Q: The target is a putative Se/S carrier protein-like domain-containing protein from Acidaminobacter: MADTYLIATFHTHAGALKFERKLKAVDESCKLMPVPRKISSSCGVCARFSFEDYQDLVFEDLDAVYRVNGQEFLRLWTNEVD

The starting antibody Fv is: VH: QVQLQESGPGLVKPSETLSLTCTVSGGSVSSSYYYWGWIRQPPGKGLEWIGSIDYTGRASYNPSLKSRVTISVDTSKNQFSLKMNSMTAADTAVYYCARIERAVISLFGPSTPGGKLYWGQGTLVTVSS VL: QSALTQPPSVSGAPGQRVAISCTGSSANFARGNYVHWYQQLPRTAPKLLIYGNDKRASGVPDRFSGSQSGTSASLVITGLQPEDEADYFCQSSTRNLLDLVFGTGTKVTVL

Predicted complex (target, then binder):
């Protein structure tokens, strides 16, 4: 399973843009994309990224973080807000 | 059927390092469906999480113990281990290893909620001079 | 960070109902962060009793039930029996799901 990556979900689209800026501040990037069908999210946009130290970047609008491993989503982090 | 067995010394001198190993049979420490934890219970007291490690080798530790704890995996022996430095009498406890179910959302199969534990038998570690 | 809060003890006569609360922060009960319950008989390892807030483990009698709402979870034992005398622990996680958080434990005494 060589092709693993992370995705982040958000409460709002503004949250996705904020996360993108936070990644750029640490010389990282992401690809904004539609949230996969089985992932529940109030915002239809997620960020695909590879920065493993994402817990340094958490903020109020970050909803959840998953590791994508083939056709499975491993939930790594979840926000207490709604 | 998975089985977890703790092994290591039952007696440790103050200031020395505790080394415990958990041997996994009927399953793999490399499985992406699980992560592996150490928990302790002083006699007559509650359960305290020490730390956990996942299949990628990333660990998380109880902040109160983090400075003196290391958890590692040896995939060739299908084992994971605990090292705890600077032992004191307050560290006397039963030490458990555990398998922790990972939360997984599967596109084509049932999802798992995650978080539940399967416990080893426990091993008493006494810190005494 | 902080342990989940449980009452130190509860008691009841055989046949009665007892309930054990488990309270924590909103992080411990965040979406996708489930509560599990363990029964611990004297000098034994804890044994899974309830998982995923309200599901009974294999072999657990119907008199045990679990629930979760807000920042609280509850284990209810109806028809209390002498063999139910044990310590009971709840368990969840933090926002980082690799972390475990245990309840402070409740001793159930059958009178």
């Amino acid at each position: 399973m060589a092709d693993t990556y992370l995705i982040a979900t958000f409460h709002t689209h503004a949250g996705a843009l904020k996360f993108e800026r936070k990644l750029k501040a640490v010389d990282e990037s992401c690809k904004l994309m539609p949230v996969p069908r089985k992932i529940s999210s109030s915002c239809g946009v997620c960020a695909r990224f590879s920065f493993e130290d994402y817990q340094d970047l958490v903020f109020e609008d970050l909803d959840a973080v998953y590791r994508v491993n083939g056709q499975e989503f491993l939930r790594l982090w979840t926000n207490e807000v709604d | 059927q998975v089985q977890l067995q703790e092994s290591g010394p039952g007696l440790v001198k103050p200031s020395e390092t505790l080394s415990l190993t958990c041997t996994v049979s009927g399953g793999s420490v490399s499985s992406s469906y699980y992560y592996w934890g150490w928990i302790r219970q002083p006699p007559g007291k509650g359960l305290e999480w020490i730390g956990s490690i996942d299949y990628t080798g990333r660990a998380s530790y109880n902040p109160s113990l983090k400075s003196r704890v290391t958890i590692s995996v040896d995939t060739s022996k299908n084992q994971f281990s605990l090292k705890m430095n600077s032992m004191t009498a307050a560290d006397t406890a039963v030490y458990y290893c555990a398998r922790i179910e990972r939360a997984v959302i599967s596109l084509f199969g049932p999802s798992t909620p995650g978080g539940k534990l399967y416990w080893g038998q426990g091993t008493l570690v006494t810190v005494s001079s | 960070q902080s342990a989940l809060t449980q009452p130190p003890s509860v008691s009841g006569a055989p046949g009665q109902r007892v309930a054990i609360s488990c309270t924590g922060s909103s992080a411990n009960f965040a979406r996708g962060n489930y509560v599990h319950w363990y029964q611990q008989l004297p000098r034994t390892a804890p044994k899974l009793l309830i998982y995923g807030n309200d599901k009974r483990a294999s072999g657990v009698p119907d008199r045990f039930s679990g629930s979760q709402s807000g920042t609280s979870a509850s284990l209810v034992i109806t028809g209390l029996q002498p063999e139910d005398e044990a310590d009971y622990f709840c368990q969840s996680s933090t926002r980082n799901l690799l972390d475990l958080v245990f309840g402070t434990g409740t001793k159930v005494t059958v009178l």

Where do they meet?

A: Heavy CDR3 pairs its backbone with target residues Gln71 to Arg75, beside Lys38 and Ile39, while the light loops follow the target toward Glu80. Numbering is sequential along each chain, and residues not marked heavy or light are the target's. All structures and outcomes here are computed predictions, untested by experiment.

Q: Will the target be bound less tightly after heavy Ser32 to Thr?

A: No, about equally tightly, by prediction. Serine only grazes Asn69 and Leu74, and threonine just brushes Leu74.

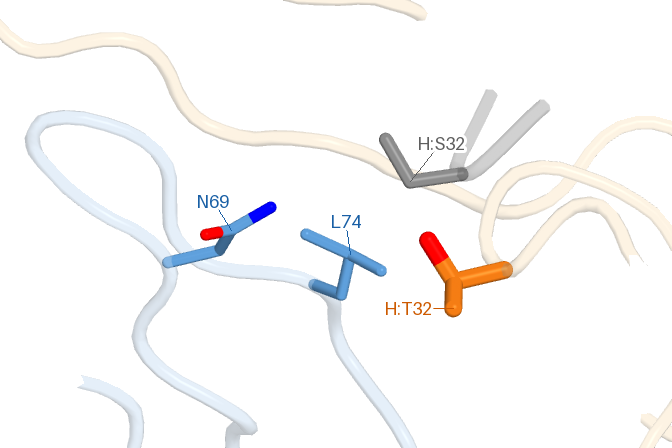
Heavy Ser32 to Thr, with the old side chain gray, the new one orange, and target Asn69 and Leu74 blue. Throughout, dashed lines are the polar contacts of just the one model drawn; the text counts only contacts that most of the models share.

Q: Suppose someone swaps heavy Ala103 to Gln, heavy Ile105 to Thr, heavy Leu107 to His and light Arg95 to Met. Is that an upgrade?

A: No, a predicted downgrade. Glutamine gains contact with Arg75, but threonine loses isoleucine's packing against Lys38, Ile39 and Tyr66, histidine leaves Lys38, and methionine cannot keep the Glu80 salt bridge.

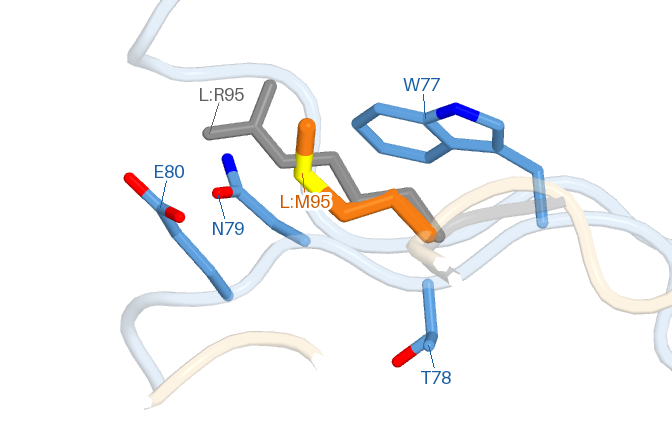
Light Arg95 to Met, with target Trp77 through Glu80.

Q: True or false: light Ser26 to Glu favors binding.

A: False; modelled binding hardly changes. Serine rests against Glu80, whereas glutamate finds no lasting partner.

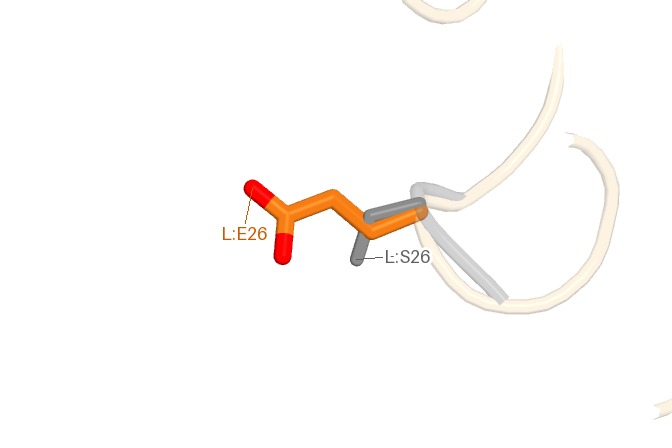
Light Ser26 to Glu, with the old binder overlaid on the new pose.

Q: Is the mutant with heavy Ile105 to Asp and light Gly32 to Gln predicted to bind more strongly?

A: No, it is predicted to bind far more weakly, and cannot be placed reliably. Putting a charge where isoleucine meets Ile39 and Tyr66 is plausibly costly, though glutamine, replacing a glycine near Arg75, may contribute.

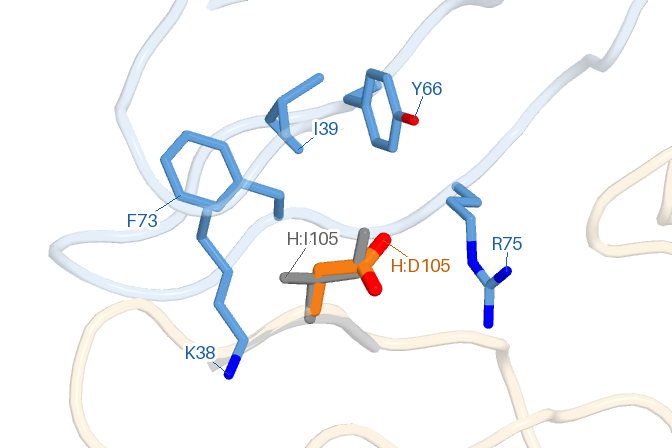
Heavy Ile105 to Asp, with target Lys38, Ile39, Tyr66 and Phe73.

Q: Summarise the consequence of heavy Ile105 to Glu with light Arg95 to Ser.

A: Reduced predicted binding. Glutamate keeps the backbone bond to Phe73 but lies against nonpolar Ile39 and Phe73, probably a poor home for an acid. Serine also gives up the Glu80 salt bridge.

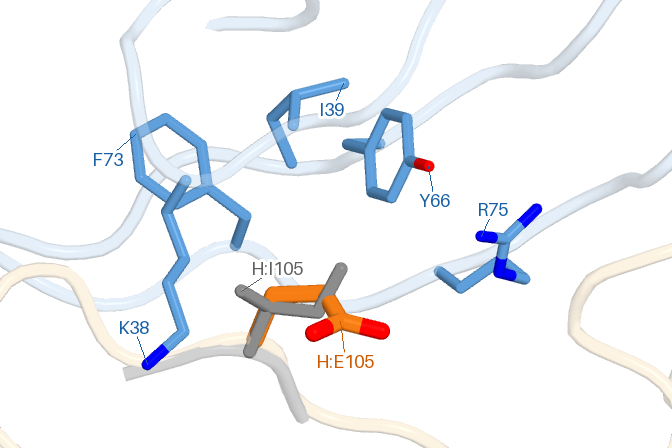
Heavy Ile105 to Glu, with target Lys38, Ile39, Tyr66 and Phe73.

Q: Is the interaction likely to be reinforced by the heavy edits Tyr55 to Leu, Arg58 to Tyr, Ala103 to Glu and Phe108 to Asp?

A: No, it is expected to stay much as is. Glutamate trades a backbone bond with Arg75 for a salt bridge, tyrosine hydrogen-bonds to Gln55, leucine loses Leu74, and aspartate still touches Gln71. Gains and losses may cancel.

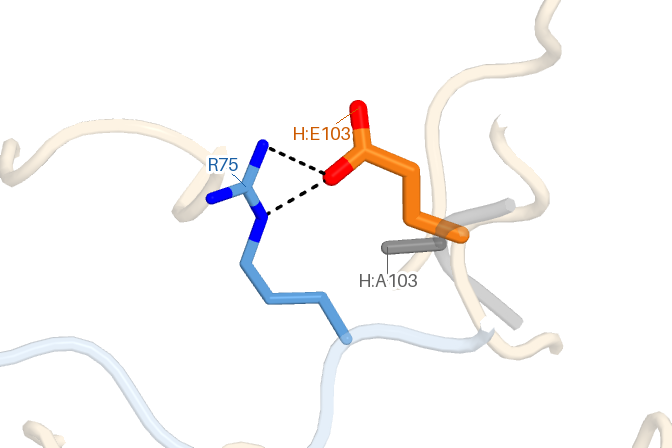
Heavy Ala103 to Glu, with target Arg75.

Q: Will the target be bound less tightly after heavy Ala103 to Thr?

A: No, more tightly, by prediction. Threonine keeps the backbone bond to Arg75 and also nestles against it, which may outweigh a few contacts lost elsewhere. This becomes the best design so far, replacing the starting antibody as the base.

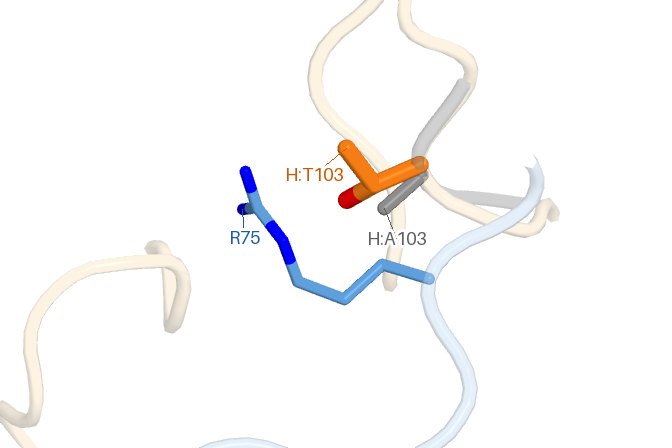
Heavy Ala103 to Thr, with target Arg75.

Q: Suppose someone swaps heavy Ser32 to Arg. Is that an upgrade?

A: No, more of a wash in the model. Arginine reaches Asn69 and Leu74 and forms a salt bridge with Glu72, while light Arg31 switches from Asp63 to Glu80. Added contacts need not improve a design.

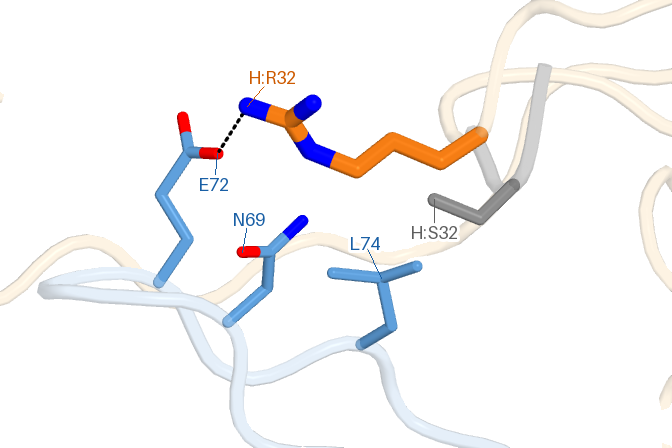
Heavy Ser32 to Arg, with target Asn69, Glu72 and Leu74.

Q: True or false: heavy Ile105 to Trp with light Ala27 to Asn favors binding.

A: False; predicted binding is far weaker, with no dependable arrangement of the complex. Light Ala27 has no stable contact to lose, so the likelier cause is tryptophan's bulk near Ile39, Tyr66 and Phe73.

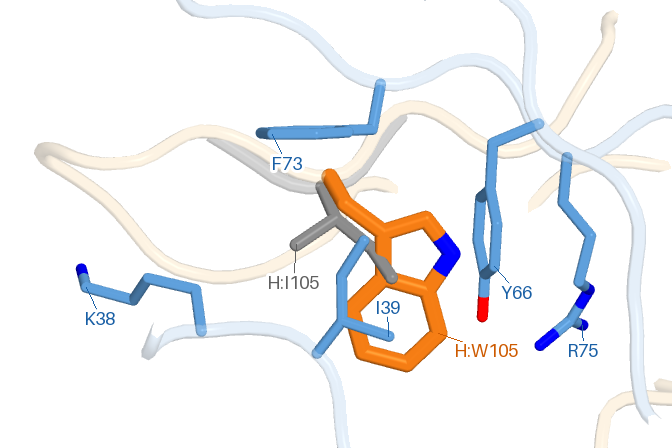
Heavy Ile105 to Trp, with target Lys38, Ile39, Tyr66 and Phe73.

Q: Is the mutant with heavy Val104 to Arg and heavy Leu107 to Trp predicted to bind more strongly?

A: No, far weaker binding is expected. Arginine touches Leu74 instead of Glu72, while tryptophan keeps leucine's contacts and adds Pro36. These shifts do not explain so large a drop.

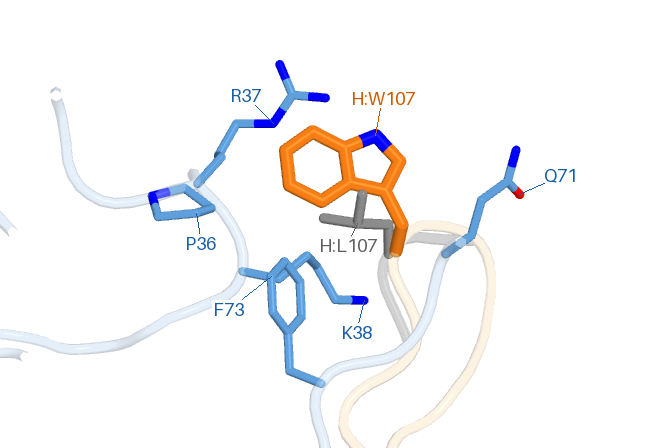
Heavy Leu107 to Trp, with target Pro36, Gln71 and Phe73.

Q: Summarise the consequence of heavy Arg58 to Tyr, heavy Thr103 to Glu, light Arg95 to Lys and light Leu97 to Pro.

A: Reduced modelled binding. Proline loses leucine's packing against Arg75, Trp77 and Thr78, and glutamate replaces threonine's packing against Arg75 with a salt bridge; either could matter. Lysine still touches Glu80, and tyrosine only skims Gln55.

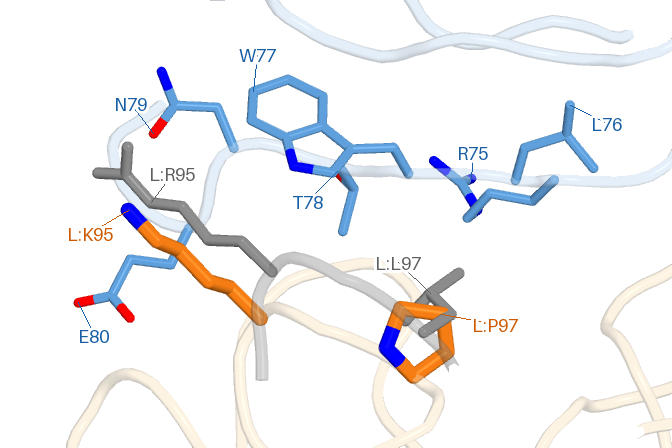
Light Arg95 to Lys and light Leu97 to Pro, with target Arg75 through Glu80.

Q: Is the interaction likely to be reinforced by heavy Ser32 to Gln, light Ala30 to Val, light Asn33 to Leu and light Arg95 to Asn?

A: No, it is predicted to stay about the same. The new asparagine bonds backbone to backbone with Thr78 and lies along Thr78 to Glu80, but the other three make only glancing contact.

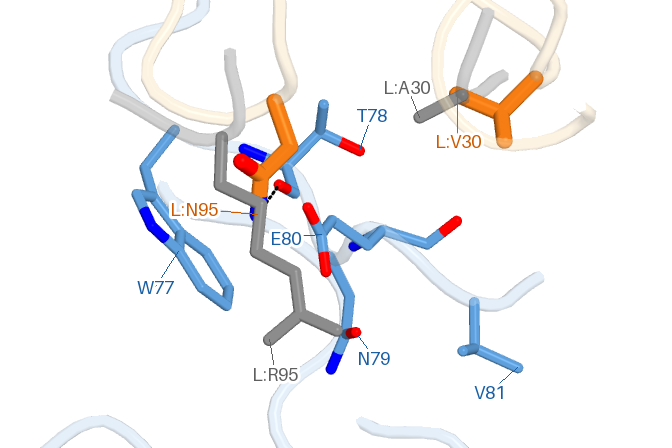
Light Arg95 to Asn and light Ala30 to Val, with target Trp77 through Val81.

Q: Will the target be bound less tightly after heavy Tyr55 to His and heavy Leu107 to Ile?

A: Yes, far less tightly, by prediction. Both positions keep their contacts, so the cause is unclear. Heavy Arg102 nears the like-charged Arg67, but that also happens in an earlier mutant that holds level.

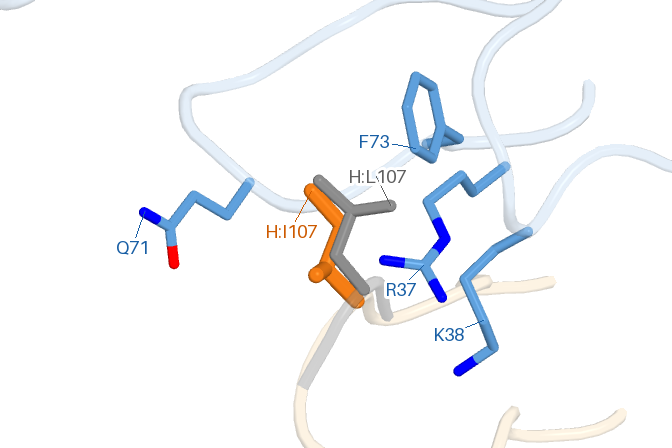
Heavy Leu107 to Ile, with target Arg37, Lys38, Gln71 and Phe73.

Q: Suppose someone swaps light Ala30 to Lys and light Arg95 to Asn. Is that an upgrade?

A: Yes, a predicted upgrade. Where alanine has no lasting contact, lysine hydrogen-bonds to Thr78 and the Asn79 backbone and forms a salt bridge with Asp82. Asparagine adds a backbone bond to Thr78, as it does earlier without overall gain, so lysine's fit to this acidic tail may be the difference. Both edits join the best design so far.

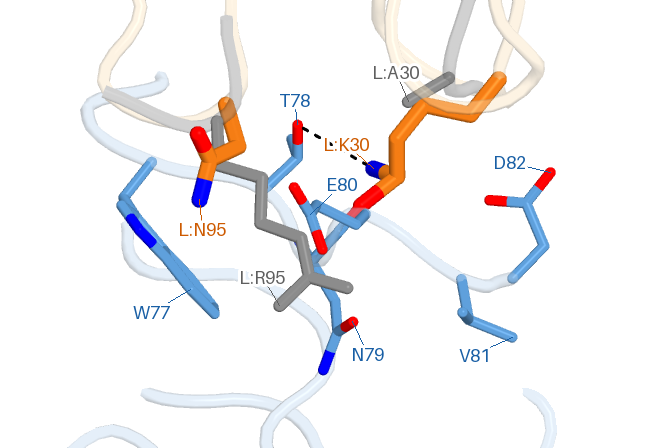
Light Arg95 to Asn and light Ala30 to Lys, with target Trp77 through Asp82.

Q: True or false: heavy Thr56 to Arg, light Thr94 to Ile, light Leu97 to Ala and light Leu98 to Gln together favor binding.

A: True, in the model. Alanine sheds leucine's packing against Arg75, Leu76 and Trp77, isoleucine merely brushes Glu80, and the other two make no firm contact. The gain may be indirect: heavy Arg102 now hydrogen-bonds to the Arg75 backbone, light Asn33 to Arg75, and the light Asn95 backbone to Glu80 instead of Thr78. All four edits carry forward.

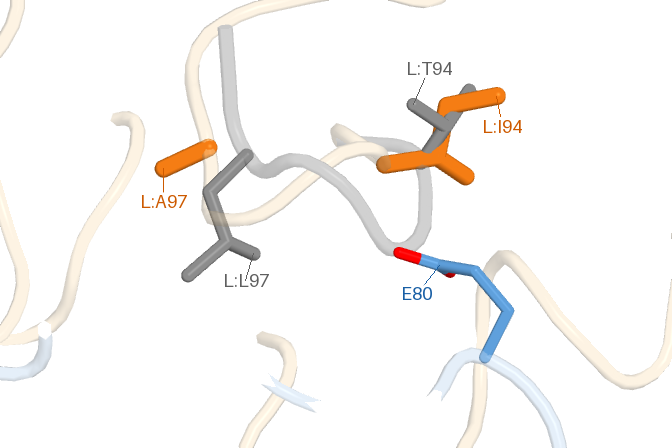
Light Leu97 to Ala and light Thr94 to Ile, with target Glu80 and the old binder overlaid on the new pose.

Q: Is the mutant with heavy Gly109 to Asp and light Asn33 to Phe predicted to bind more strongly?

A: No, predicted binding is comparable. Aspartate keeps the backbone bond to Lys38. Phenylalanine trades the Arg75 hydrogen bond for packing against Thr78 and Glu80, while light Lys30 loses its bonds to Thr78 and Asn79. Neither edit is kept.

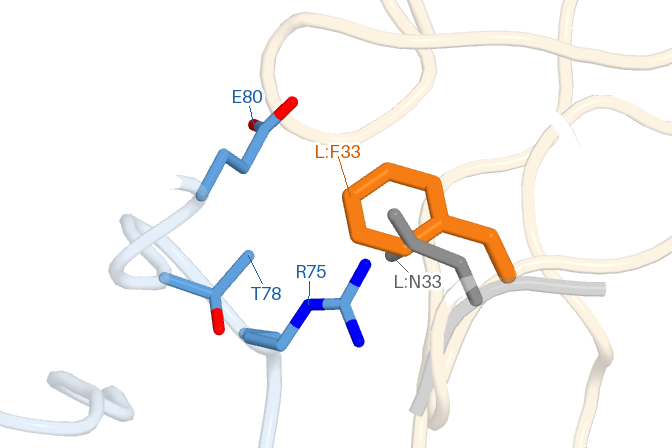
Light Asn33 to Phe, with target Arg75, Thr78 and Glu80.

Q: Which design is best overall?

A: The one carrying heavy Arg56 and Thr103 with light Lys30, Ile94, Asn95, Ala97 and Gln98. It is predicted to bind far better than the start, with a confidently modelled interface: VH: QVQLQESGPGLVKPSETLSLTCTVSGGSVSSSYYYWGWIRQPPGKGLEWIGSIDYRGRASYNPSLKSRVTISVDTSKNQFSLKMNSMTAADTAVYYCARIERTVISLFGPSTPGGKLYWGQGTLVTVSS VL: QSALTQPPSVSGAPGQRVAISCTGSSANFKRGNYVHWYQQLPRTAPKLLIYGNDKRASGVPDRFSGSQSGTSASLVITGLQPEDEADYFCQSSINNAQDLVFGTGTKVTVL

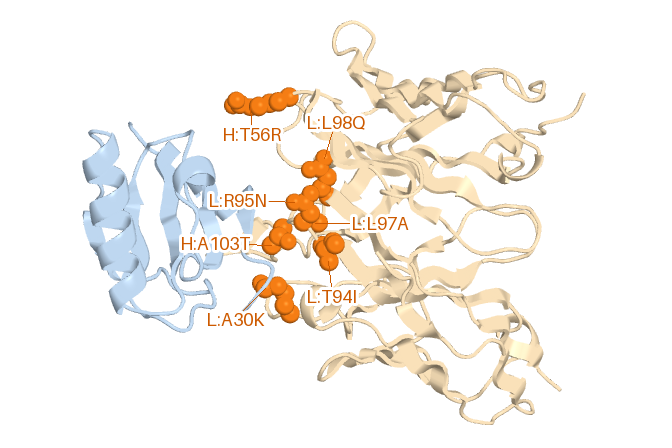
The final complex, with the target pale blue, the binder pale orange and changed side chains as orange spheres.

Q: What does this target want from a binder?

A: The predictions favor a heavy CDR3 that pairs its backbone with Gln71, Phe73 and Arg75. Its side chains are modest in size: heavy Thr103 against Arg75, nonpolar heavy Ile105 against Ile39 and Phe73, and heavy Leu107 against Gln71 and Phe73. They also favor positive light Lys30 reaching Asp82, alongside light Asn95, and polar partners for Arg75 such as light Asn33 and light Asn96. Small light Ala97 suffices in that setting.

They disfavor mutants with acidic, small polar or bulky replacements for heavy Ile105, with histidine, tryptophan or even isoleucine for heavy Leu107, or with proline for light Leu97. Each of those comes with other edits, so individual blame remains an inference.